# Editing a nanobody against an ArsR/SmtB transcription factor

A tyrosine, the second of a side-by-side pair in a short loop between two strands, was the landmark of this binding site. Its ring offered a flat surface for packing, and its hydroxyl a partner for hydrogen bonds. It belonged to the target, an ArsR/SmtB family transcription factor from Ktedonobacter.

Target sequence: VPSAYVWPRLHIIFEEDMLVALVYSIQQFQEEGSAPVPPERLLKLLRAAGDMTRLQILQLLSQRPRSTREIAGILNLTEAGISKHLKLLQDAGFVCPERSSYYVLYQSQREPLAEITRGLERLF

Starting nanobody: QVQLVESGGGLVQAGGSLRLSCAASGFTSDDRLIWWYRQAPGKEREWVAAIASIDGSTWYADSVKGRFTISRDNAKNTVYLQMNSLKPEDTAVYYCNVVEYLGGGGTEEYWGQGTQVTVSA

This is the structural model for those sequences.
Amino acid sequence: VPSAYVWPRLHIIFEEDMLVALVYSIQQFQEEGSAPVPPERLLKLLRAAGDMTRLQILQLLSQRPRSTREIAGILNLTEAGISKHLKLLQDAGFVCPERSSYYVLYQSQREPLAEITRGLERLF
Amino acid sequence: QVQLVESGGGLVQAGGSLRLSCAASGFTSDDRLIWWYRQAPGKEREWVAAIASIDGSTWYADSVKGRFTISRDNAKNTVYLQMNSLKPEDTAVYYCNVVEYLGGGGTEEYWGQGTQVTVSA
């Protein structure tokens, strides 16, 4: 049974078929040659957010800034694994580190969510 | 056994000041982040400020930056939130929260009972 999750200011259906269908829809536009090619930026954002672990990380960071160690502990994953996920999110602009002499706390960024919404609305 | 006790809440007129205290004891690690949160009626709990026990680094939410100051007194195991230029929208129950970083790489999180702050127009 498909399920839907409402992300703040963004509606994403967290279901394997839905995410696959969105990616497939973009590819269908290219293959048919009848619609504009989706922006590379939109695809980059969707790929970065299209992972269960990375969505869990974004959920945790929406509550407050958190360190890599805190995220790893909550999700029961290694710090190295979380660090790799955070790099992917940071490269796409979903998170931003705030450094101190001892801690690095990551904060979520809202602009990529707005970009996804606008980009998807343009396609439909 | 970990204990967090908030105090210093009360009623104050807009433009006024209050200082909240969070007395903390029973931790096994010195590596802790101490957070102040607040929850207004009908709203979700939101973080306000944080301070690191090890190096004194501080973080502030945009809504309070420049008005609130978090500080610590390690000798008393107490963290303070100085709230200046208070506005009616600062009215909430204020909670102390501690994230303790354990030596094995894990974390523990603890909450206080909360203290009411009411800012009248």

Every structure and binding outcome here came from computation, not from experiment. Residues are numbered sequentially along each chain, without an antibody numbering scheme.

That tyrosine, Tyr103, shared its loop with Ser100, Ser101 and Tyr102. The binder's Leu33, Ala52, Trp59 and Tyr101 gathered around it, while its Trp35, Tyr37, Trp47 and Glu109 met the target's Arg64. Each variant was made from the best design so far, called the template.

## Thr107→Asn

The binder's Thr107, in the third binding loop (CDR3), only grazed the target's Glu70. With asparagine there, the complex was predicted to be less stable, and the template stayed.

Asn107 hydrogen-bonded to the backbone of Glu70, and the binder's Tyr101 also gained a bond to that glutamate, while Tyr37 stopped packing against the target's Arg64. The new bonds may have repaid too little of the cost of shedding water.

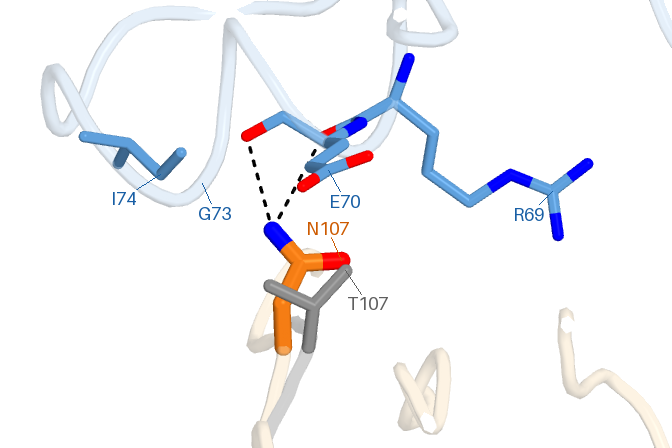
Thr107→Asn near target Arg69, Glu70 and Gly73, with the old side chain gray, the new one orange and target residues blue. Dashes in these pictures mark polar contacts in a single prediction; the text counts only contacts that most of the models share.

## Ile54→Asp and Ser57→Asp

In CDR2, Ile54 lay against the target's Tyr102, and Ser57 hydrogen-bonded to its Ser100. The double variant probably bound far less strongly, according to the prediction, and was dropped.

Asp54 still touched Tyr102, and Asp57 bonded to both Ser100 and Ser101. Crowding two more negative charges around the binder's Asp55 may have been costly, though neither edit could be blamed alone.

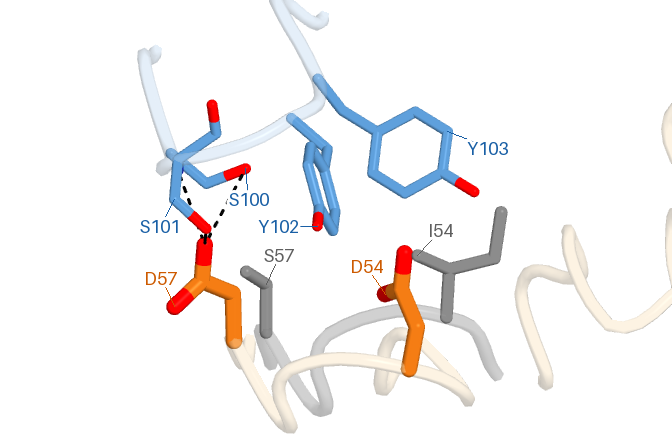
Ile54→Asp and Ser57→Asp with target Ser100, Ser101, Tyr102 and Tyr103.

## Ser57→Gly

This edit removed the binder hydroxyl that bonded to the target's Ser100. In the model, the variant engaged the target more strongly than the template did, and took its place.

Gly57 hardly met Ser100, but the binder's Asp55 and Trp59 gained hydrogen bonds to the target backbone, at Ser101 and Glu98 respectively. Small, flexible glycine probably let its neighbours settle closer.

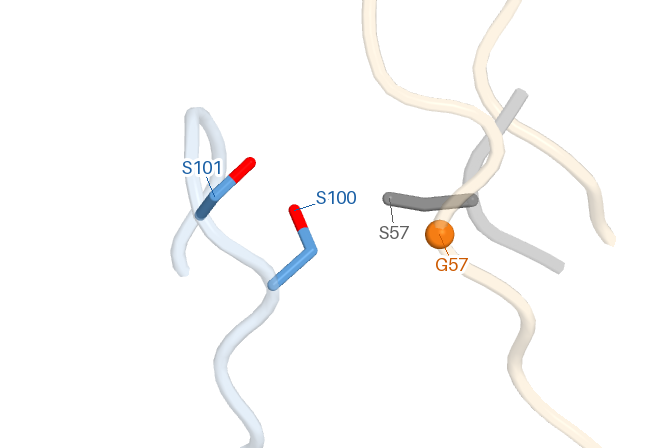
Ser57→Gly beside target Ser100 and Ser101.

## Ile54→Ser

The binder's Ile54 rested on the target's Tyr102. Under Ile54→Ser, predicted affinity went down, and the edit was discarded.

Ser54 left Tyr102 and merely brushed Tyr103, while neighbouring Asp55 lost bonds to the target's Ser100 and Ser101 backbone. Isoleucine's hydrophobic bulk may have steadied this part of CDR2.

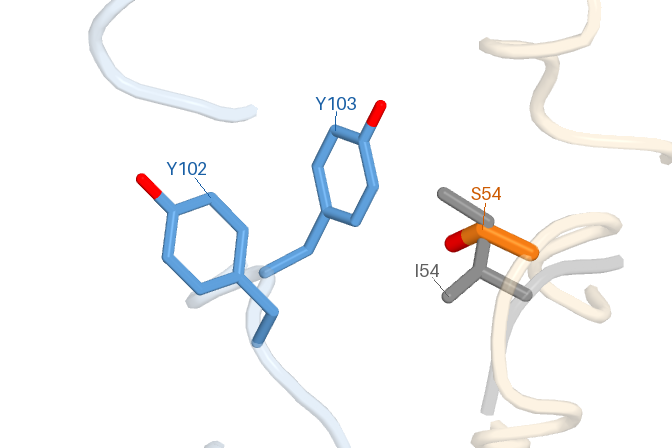
Ile54→Ser with target Tyr102 and Tyr103.

## Leu33→Ser

Leu33, in CDR1, packed against the target's Tyr103 and Leu105. In the serine variant, modelled recognition of the target was much poorer, so leucine stayed.

Ser33 hydrogen-bonded to Tyr103, but the packing disappeared, and the binder's Ile54 and Asp55 lost contacts with the target's Tyr102. A polar bond seemed a poor substitute for covering this hydrophobic patch.

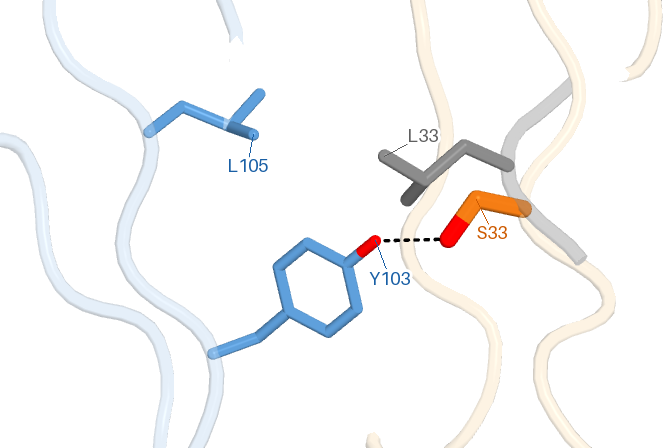
Leu33→Ser with target Tyr103 and Leu105.

## Asp55→Arg

The binder's Asp55 hydrogen-bonded to the target's Ser100 and Ser101, and to the backbone of Ser101 and Tyr102. Once the binder acquired arginine there, the complex was expected to be far less stable, and the template was unchanged.

Arg55 leaned on Tyr102 and bonded to Ser101 only through its own backbone. A compact carboxylate can accept bonds from clustered hydroxyls and amides, a role that long, bond-donating arginine presumably could not fill.

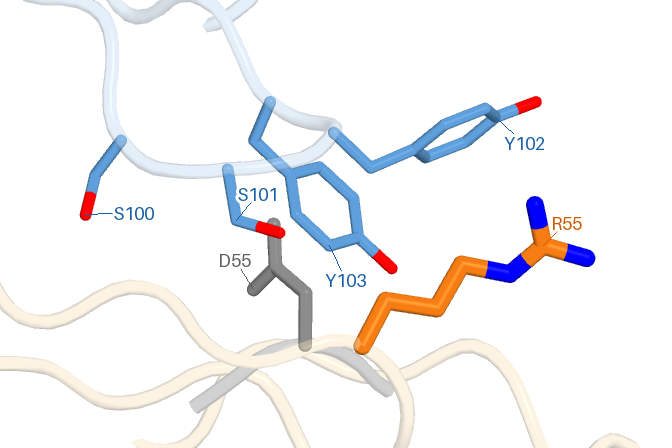
Asp55→Arg at the target loop from Ser100 to Tyr103.

## Ile54→Arg and Tyr101→Phe

The binder's Ile54 touched the target's Tyr102, while its Tyr101 bonded to the target's Ser67 and lay against Arg69. This variant was predicted to bind much less strongly and was set aside.

Arg54 found no stable partner. Phe101 packed against the target's Arg69, Glu70 and Tyr103 but lacked the hydroxyl for Ser67. The binder's Asp55 lost the same bonds as under Ile54→Ser, suggesting trouble at position 54, although the two effects could not be separated.

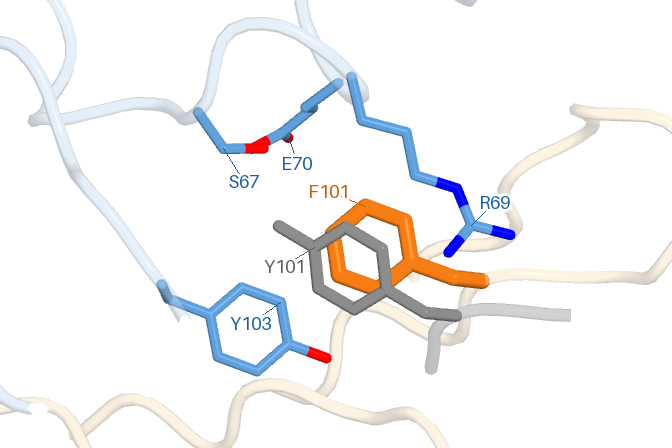
Tyr101→Phe among target Ser67, Arg69, Glu70 and Tyr103.

## Trp59→Ile

Trp59, in CDR2, spanned the target's Glu98, Ser100, Tyr103 and Leu105 and bonded to the Glu98 backbone. As computed, the isoleucine variant engaged the target less strongly than the template did, so tryptophan remained.

Ile59 reached Pro65, Glu98 and Leu105 but gave up the Ser100 and Tyr103 contacts and the hydrogen bond. The site apparently suited tryptophan's broad ring and its NH donor.

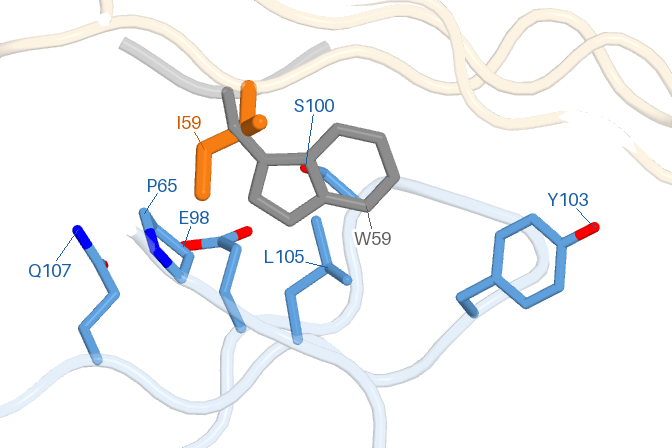
Trp59→Ile with target Pro65, Glu98, Ser100, Tyr103 and Leu105.

## Gly57→Arg

The binder's Gly57 made only glancing contact with the target's Ser100. Under Gly57→Arg, predicted affinity fell sharply, and glycine was retained.

The variant could not be placed reliably on the target, leaving no contacts to interpret. A long side chain may simply not have fitted.

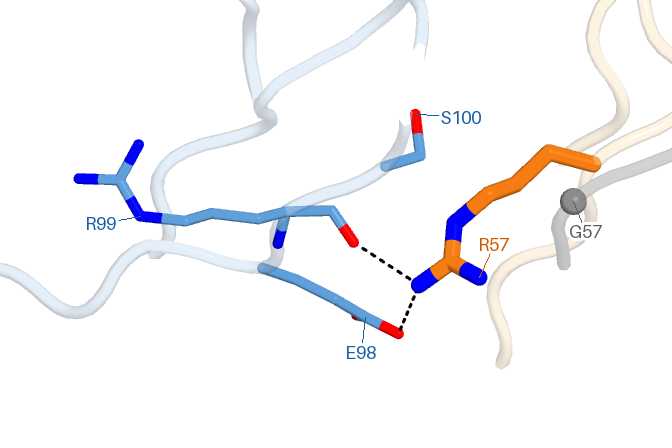
Gly57→Arg near target Glu98, Arg99 and Ser100.

## Val99→Thr

Val99, in CDR3, sat just within reach of the target's Arg64 and Glu70. In the threonine variant, predicted recognition was better, and it became the template, with Gly57 carried along.

Thr99 packed against Arg64 and hydrogen-bonded to it, and the binder's Trp47 gained contact with the target's Gln107. Threonine keeps valine's branched shape while offering a hydroxyl, which probably suited these charged surroundings.

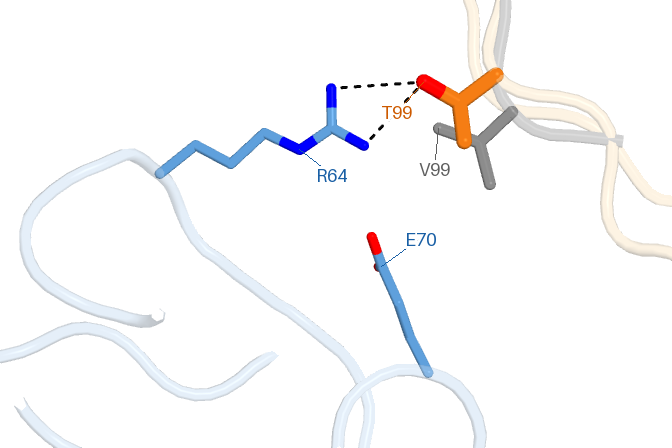
Val99→Thr with target Arg64 and Glu70.

## Arg32→Tyr

Arg32, in CDR1, used its backbone to bond to the target's Tyr103. With tyrosine in its place, the complex was predicted to be about as stable as before, and the template stood.

Tyr32 scarcely touched Tyr103. The binder's Asp31 lost its salt bridge to the target's Arg69, but both Asp31 and Asp55 gained packing on Tyr103, perhaps balancing the losses.

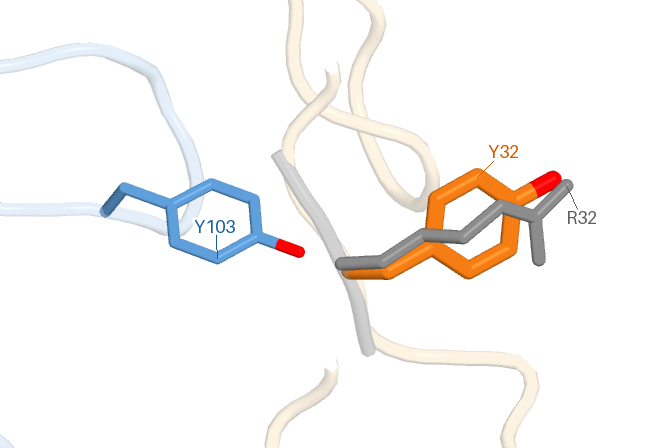
Arg32→Tyr beside target Tyr103.

## Asp31→Gly

In the template, Asp31 formed that salt bridge and hydrogen-bonded to the target's Tyr103. The glycine variant probably bound less strongly, by the computed comparison, and was not kept.

Gly31 made neither interaction and only skimmed Tyr103. Since the previous variant had tolerated losing the salt bridge, the Tyr103 contact may have mattered more.

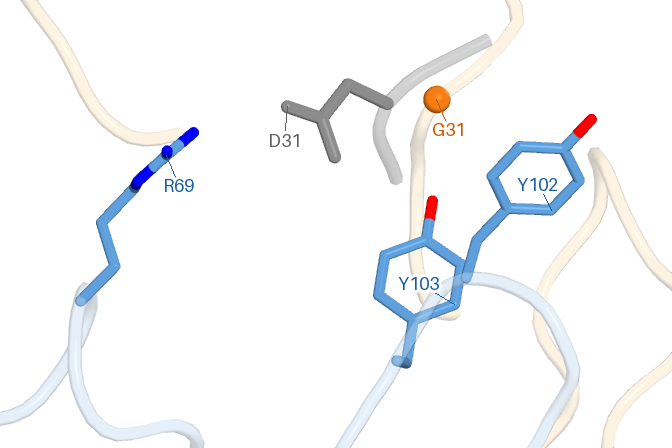
Asp31→Gly with target Arg69, Tyr102 and Tyr103.

## Asp55→Leu and Trp59→Tyr

The binder's Asp55 held the target loop from Ser100 to Tyr102, while Trp59 bonded to the target's Glu98 backbone and covered Ser100, Tyr103 and Leu105. The double variant was modelled to engage the target far less strongly than the template did, and was rejected.

No dependable binding arrangement emerged. Leucine's side chain cannot accept hydrogen bonds, a plausible cause, but the smaller ring at position 59 could also have contributed.

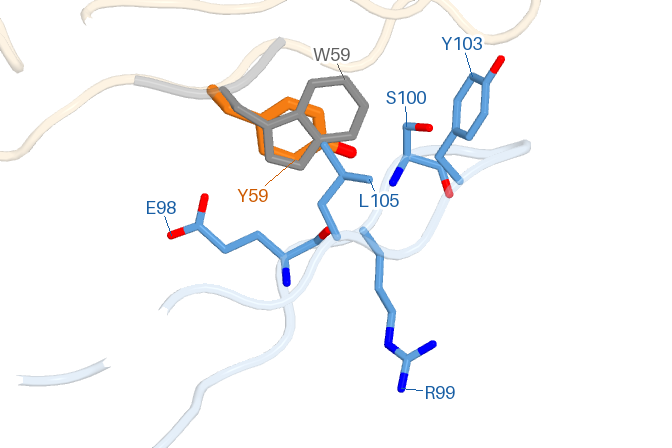
Trp59→Tyr near target Glu98, Ser100, Tyr103 and Leu105, with the variant laid onto the template's pose.

## Asp55→Gly

This edit removed only the binder side chain that bonded to the target's Ser100, Ser101 and Tyr102. Computed affinity dropped steeply, so aspartate stayed.

The binder's position on the target became uncertain. Because both a larger and a smaller residue had fared badly, the missing carboxylate was a likelier explanation than size.

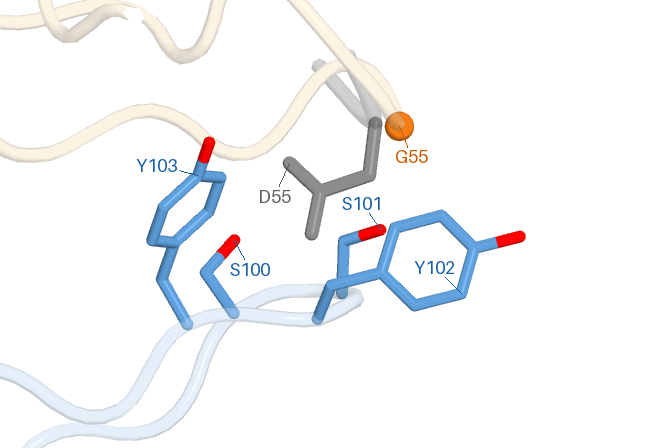
Asp55→Gly with target Ser100, Ser101, Tyr102 and Tyr103.

## Gly57→Lys

Lysine replaced the binder's Gly57, which lightly touched the target's Ser100. In this variant, predicted recognition was much poorer, and the edit was left behind.

Lys57 packed against Ser100, but the binder's Trp59 lost the backbone bond to the target's Glu98 that had arrived with glycine. Asp55 and Trp47 also lost packing, suggesting that the added bulk nudged the binder away.

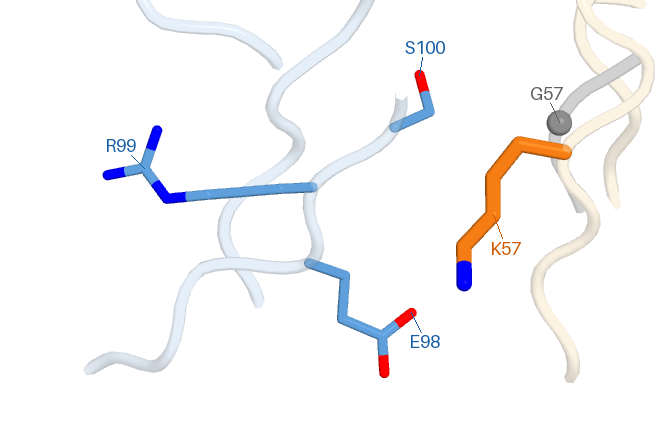
Gly57→Lys near target Glu98, Arg99 and Ser100.

## Leu33→Gly

The binder's Leu33 covered the target's Tyr103 and Leu105. With glycine substituted, the complex was expected to be far less stable, and the template kept leucine.

The model gave no trustworthy placement. Together with the serine result, this pointed to a need for hydrophobic bulk here.

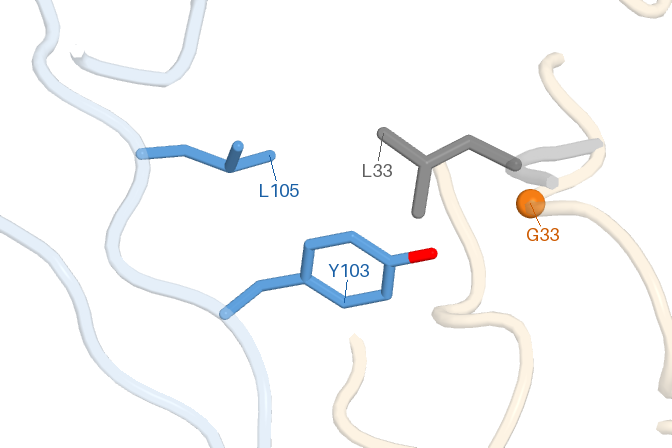
Leu33→Gly with target Tyr103 and Leu105, the variant laid onto the template's pose.

## Gly57→Leu

This edit put a hydrophobic side chain where the binder's Gly57 grazed the target's Ser100. The variant was predicted to bind far less strongly and was dropped.

Its bound geometry was unresolved. Uncharged leucine fared as poorly as arginine and lysine, so limited room or a need for glycine's backbone freedom seemed more likely than a charge effect.

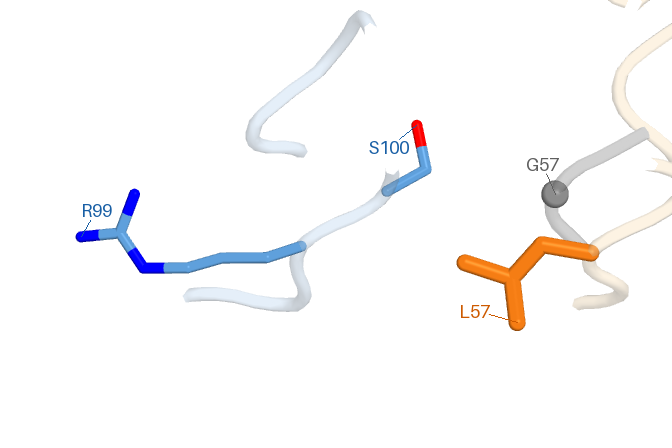
Gly57→Leu beside target Arg99 and Ser100.

## Ile34→Thr and Ser53→Tyr

Neither Ile34 in CDR1 nor Ser53 in CDR2 made lasting contact with the target. In the prediction, the double variant engaged the target more strongly than the template did, and replaced it.

The new residues made no lasting contact either. Elsewhere, the binder's Asp31, Thr99 and Tyr101 lost polar links to the target's Arg69, Arg64 and Glu70, respectively. The contacts did not explain the gain, and neither edit could be credited alone.

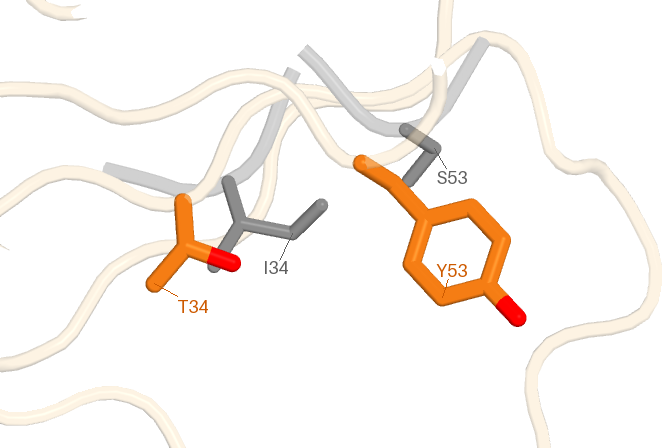
Ile34→Thr and Ser53→Tyr, with no target residue close enough to be drawn.

## The design with Ile34→Thr, Ser53→Tyr, Ser57→Gly and Val99→Thr

The best design carried these four edits. It had a confidently modelled interface and was predicted to bind far better than the starting nanobody.

Final sequence: QVQLVESGGGLVQAGGSLRLSCAASGFTSDDRLTWWYRQAPGKEREWVAAIAYIDGGTWYADSVKGRFTISRDNAKNTVYLQMNSLKPEDTAVYYCNVTEYLGGGGTEEYWGQGTQVTVSA

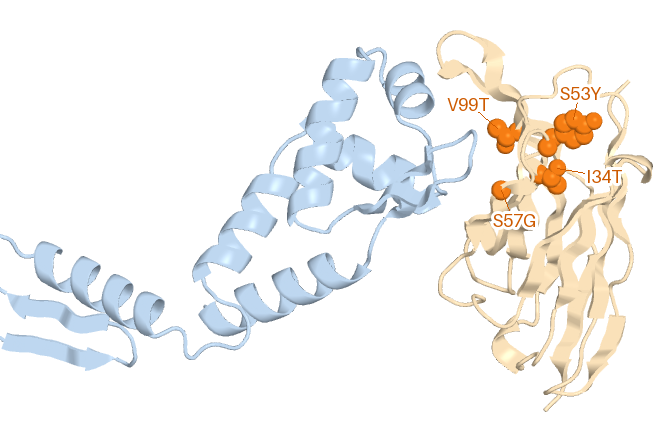
The final complex, with the target pale blue, the binder pale orange and side chains that differ from the start as orange spheres.

## What this target wanted

The predictions favored a binder fitted closely around the target loop from Ser100 to Tyr103. That meant aspartate at binder position 55 to accept the loop's hydrogen bonds, leucine at 33 and tryptophan at 59 to cover Tyr103 and its surroundings, and isoleucine at 54 against Tyr102. Aspartate at 31 added a bond to Tyr103, and glycine beat every alternative tried at 57.

Near the target's Arg64, threonine was favored over valine at binder position 99, although its hydrogen bond did not persist in the final model. The binder's Trp35, Trp47 and Glu109 still met that arginine, but were never varied.

The predictions argued against bulk at position 57, replacing Asp55, and shrinking the side chains at 31, 33, 54 or 59. They also gave no reward for new hydrogen bonds that came at the expense of existing packing.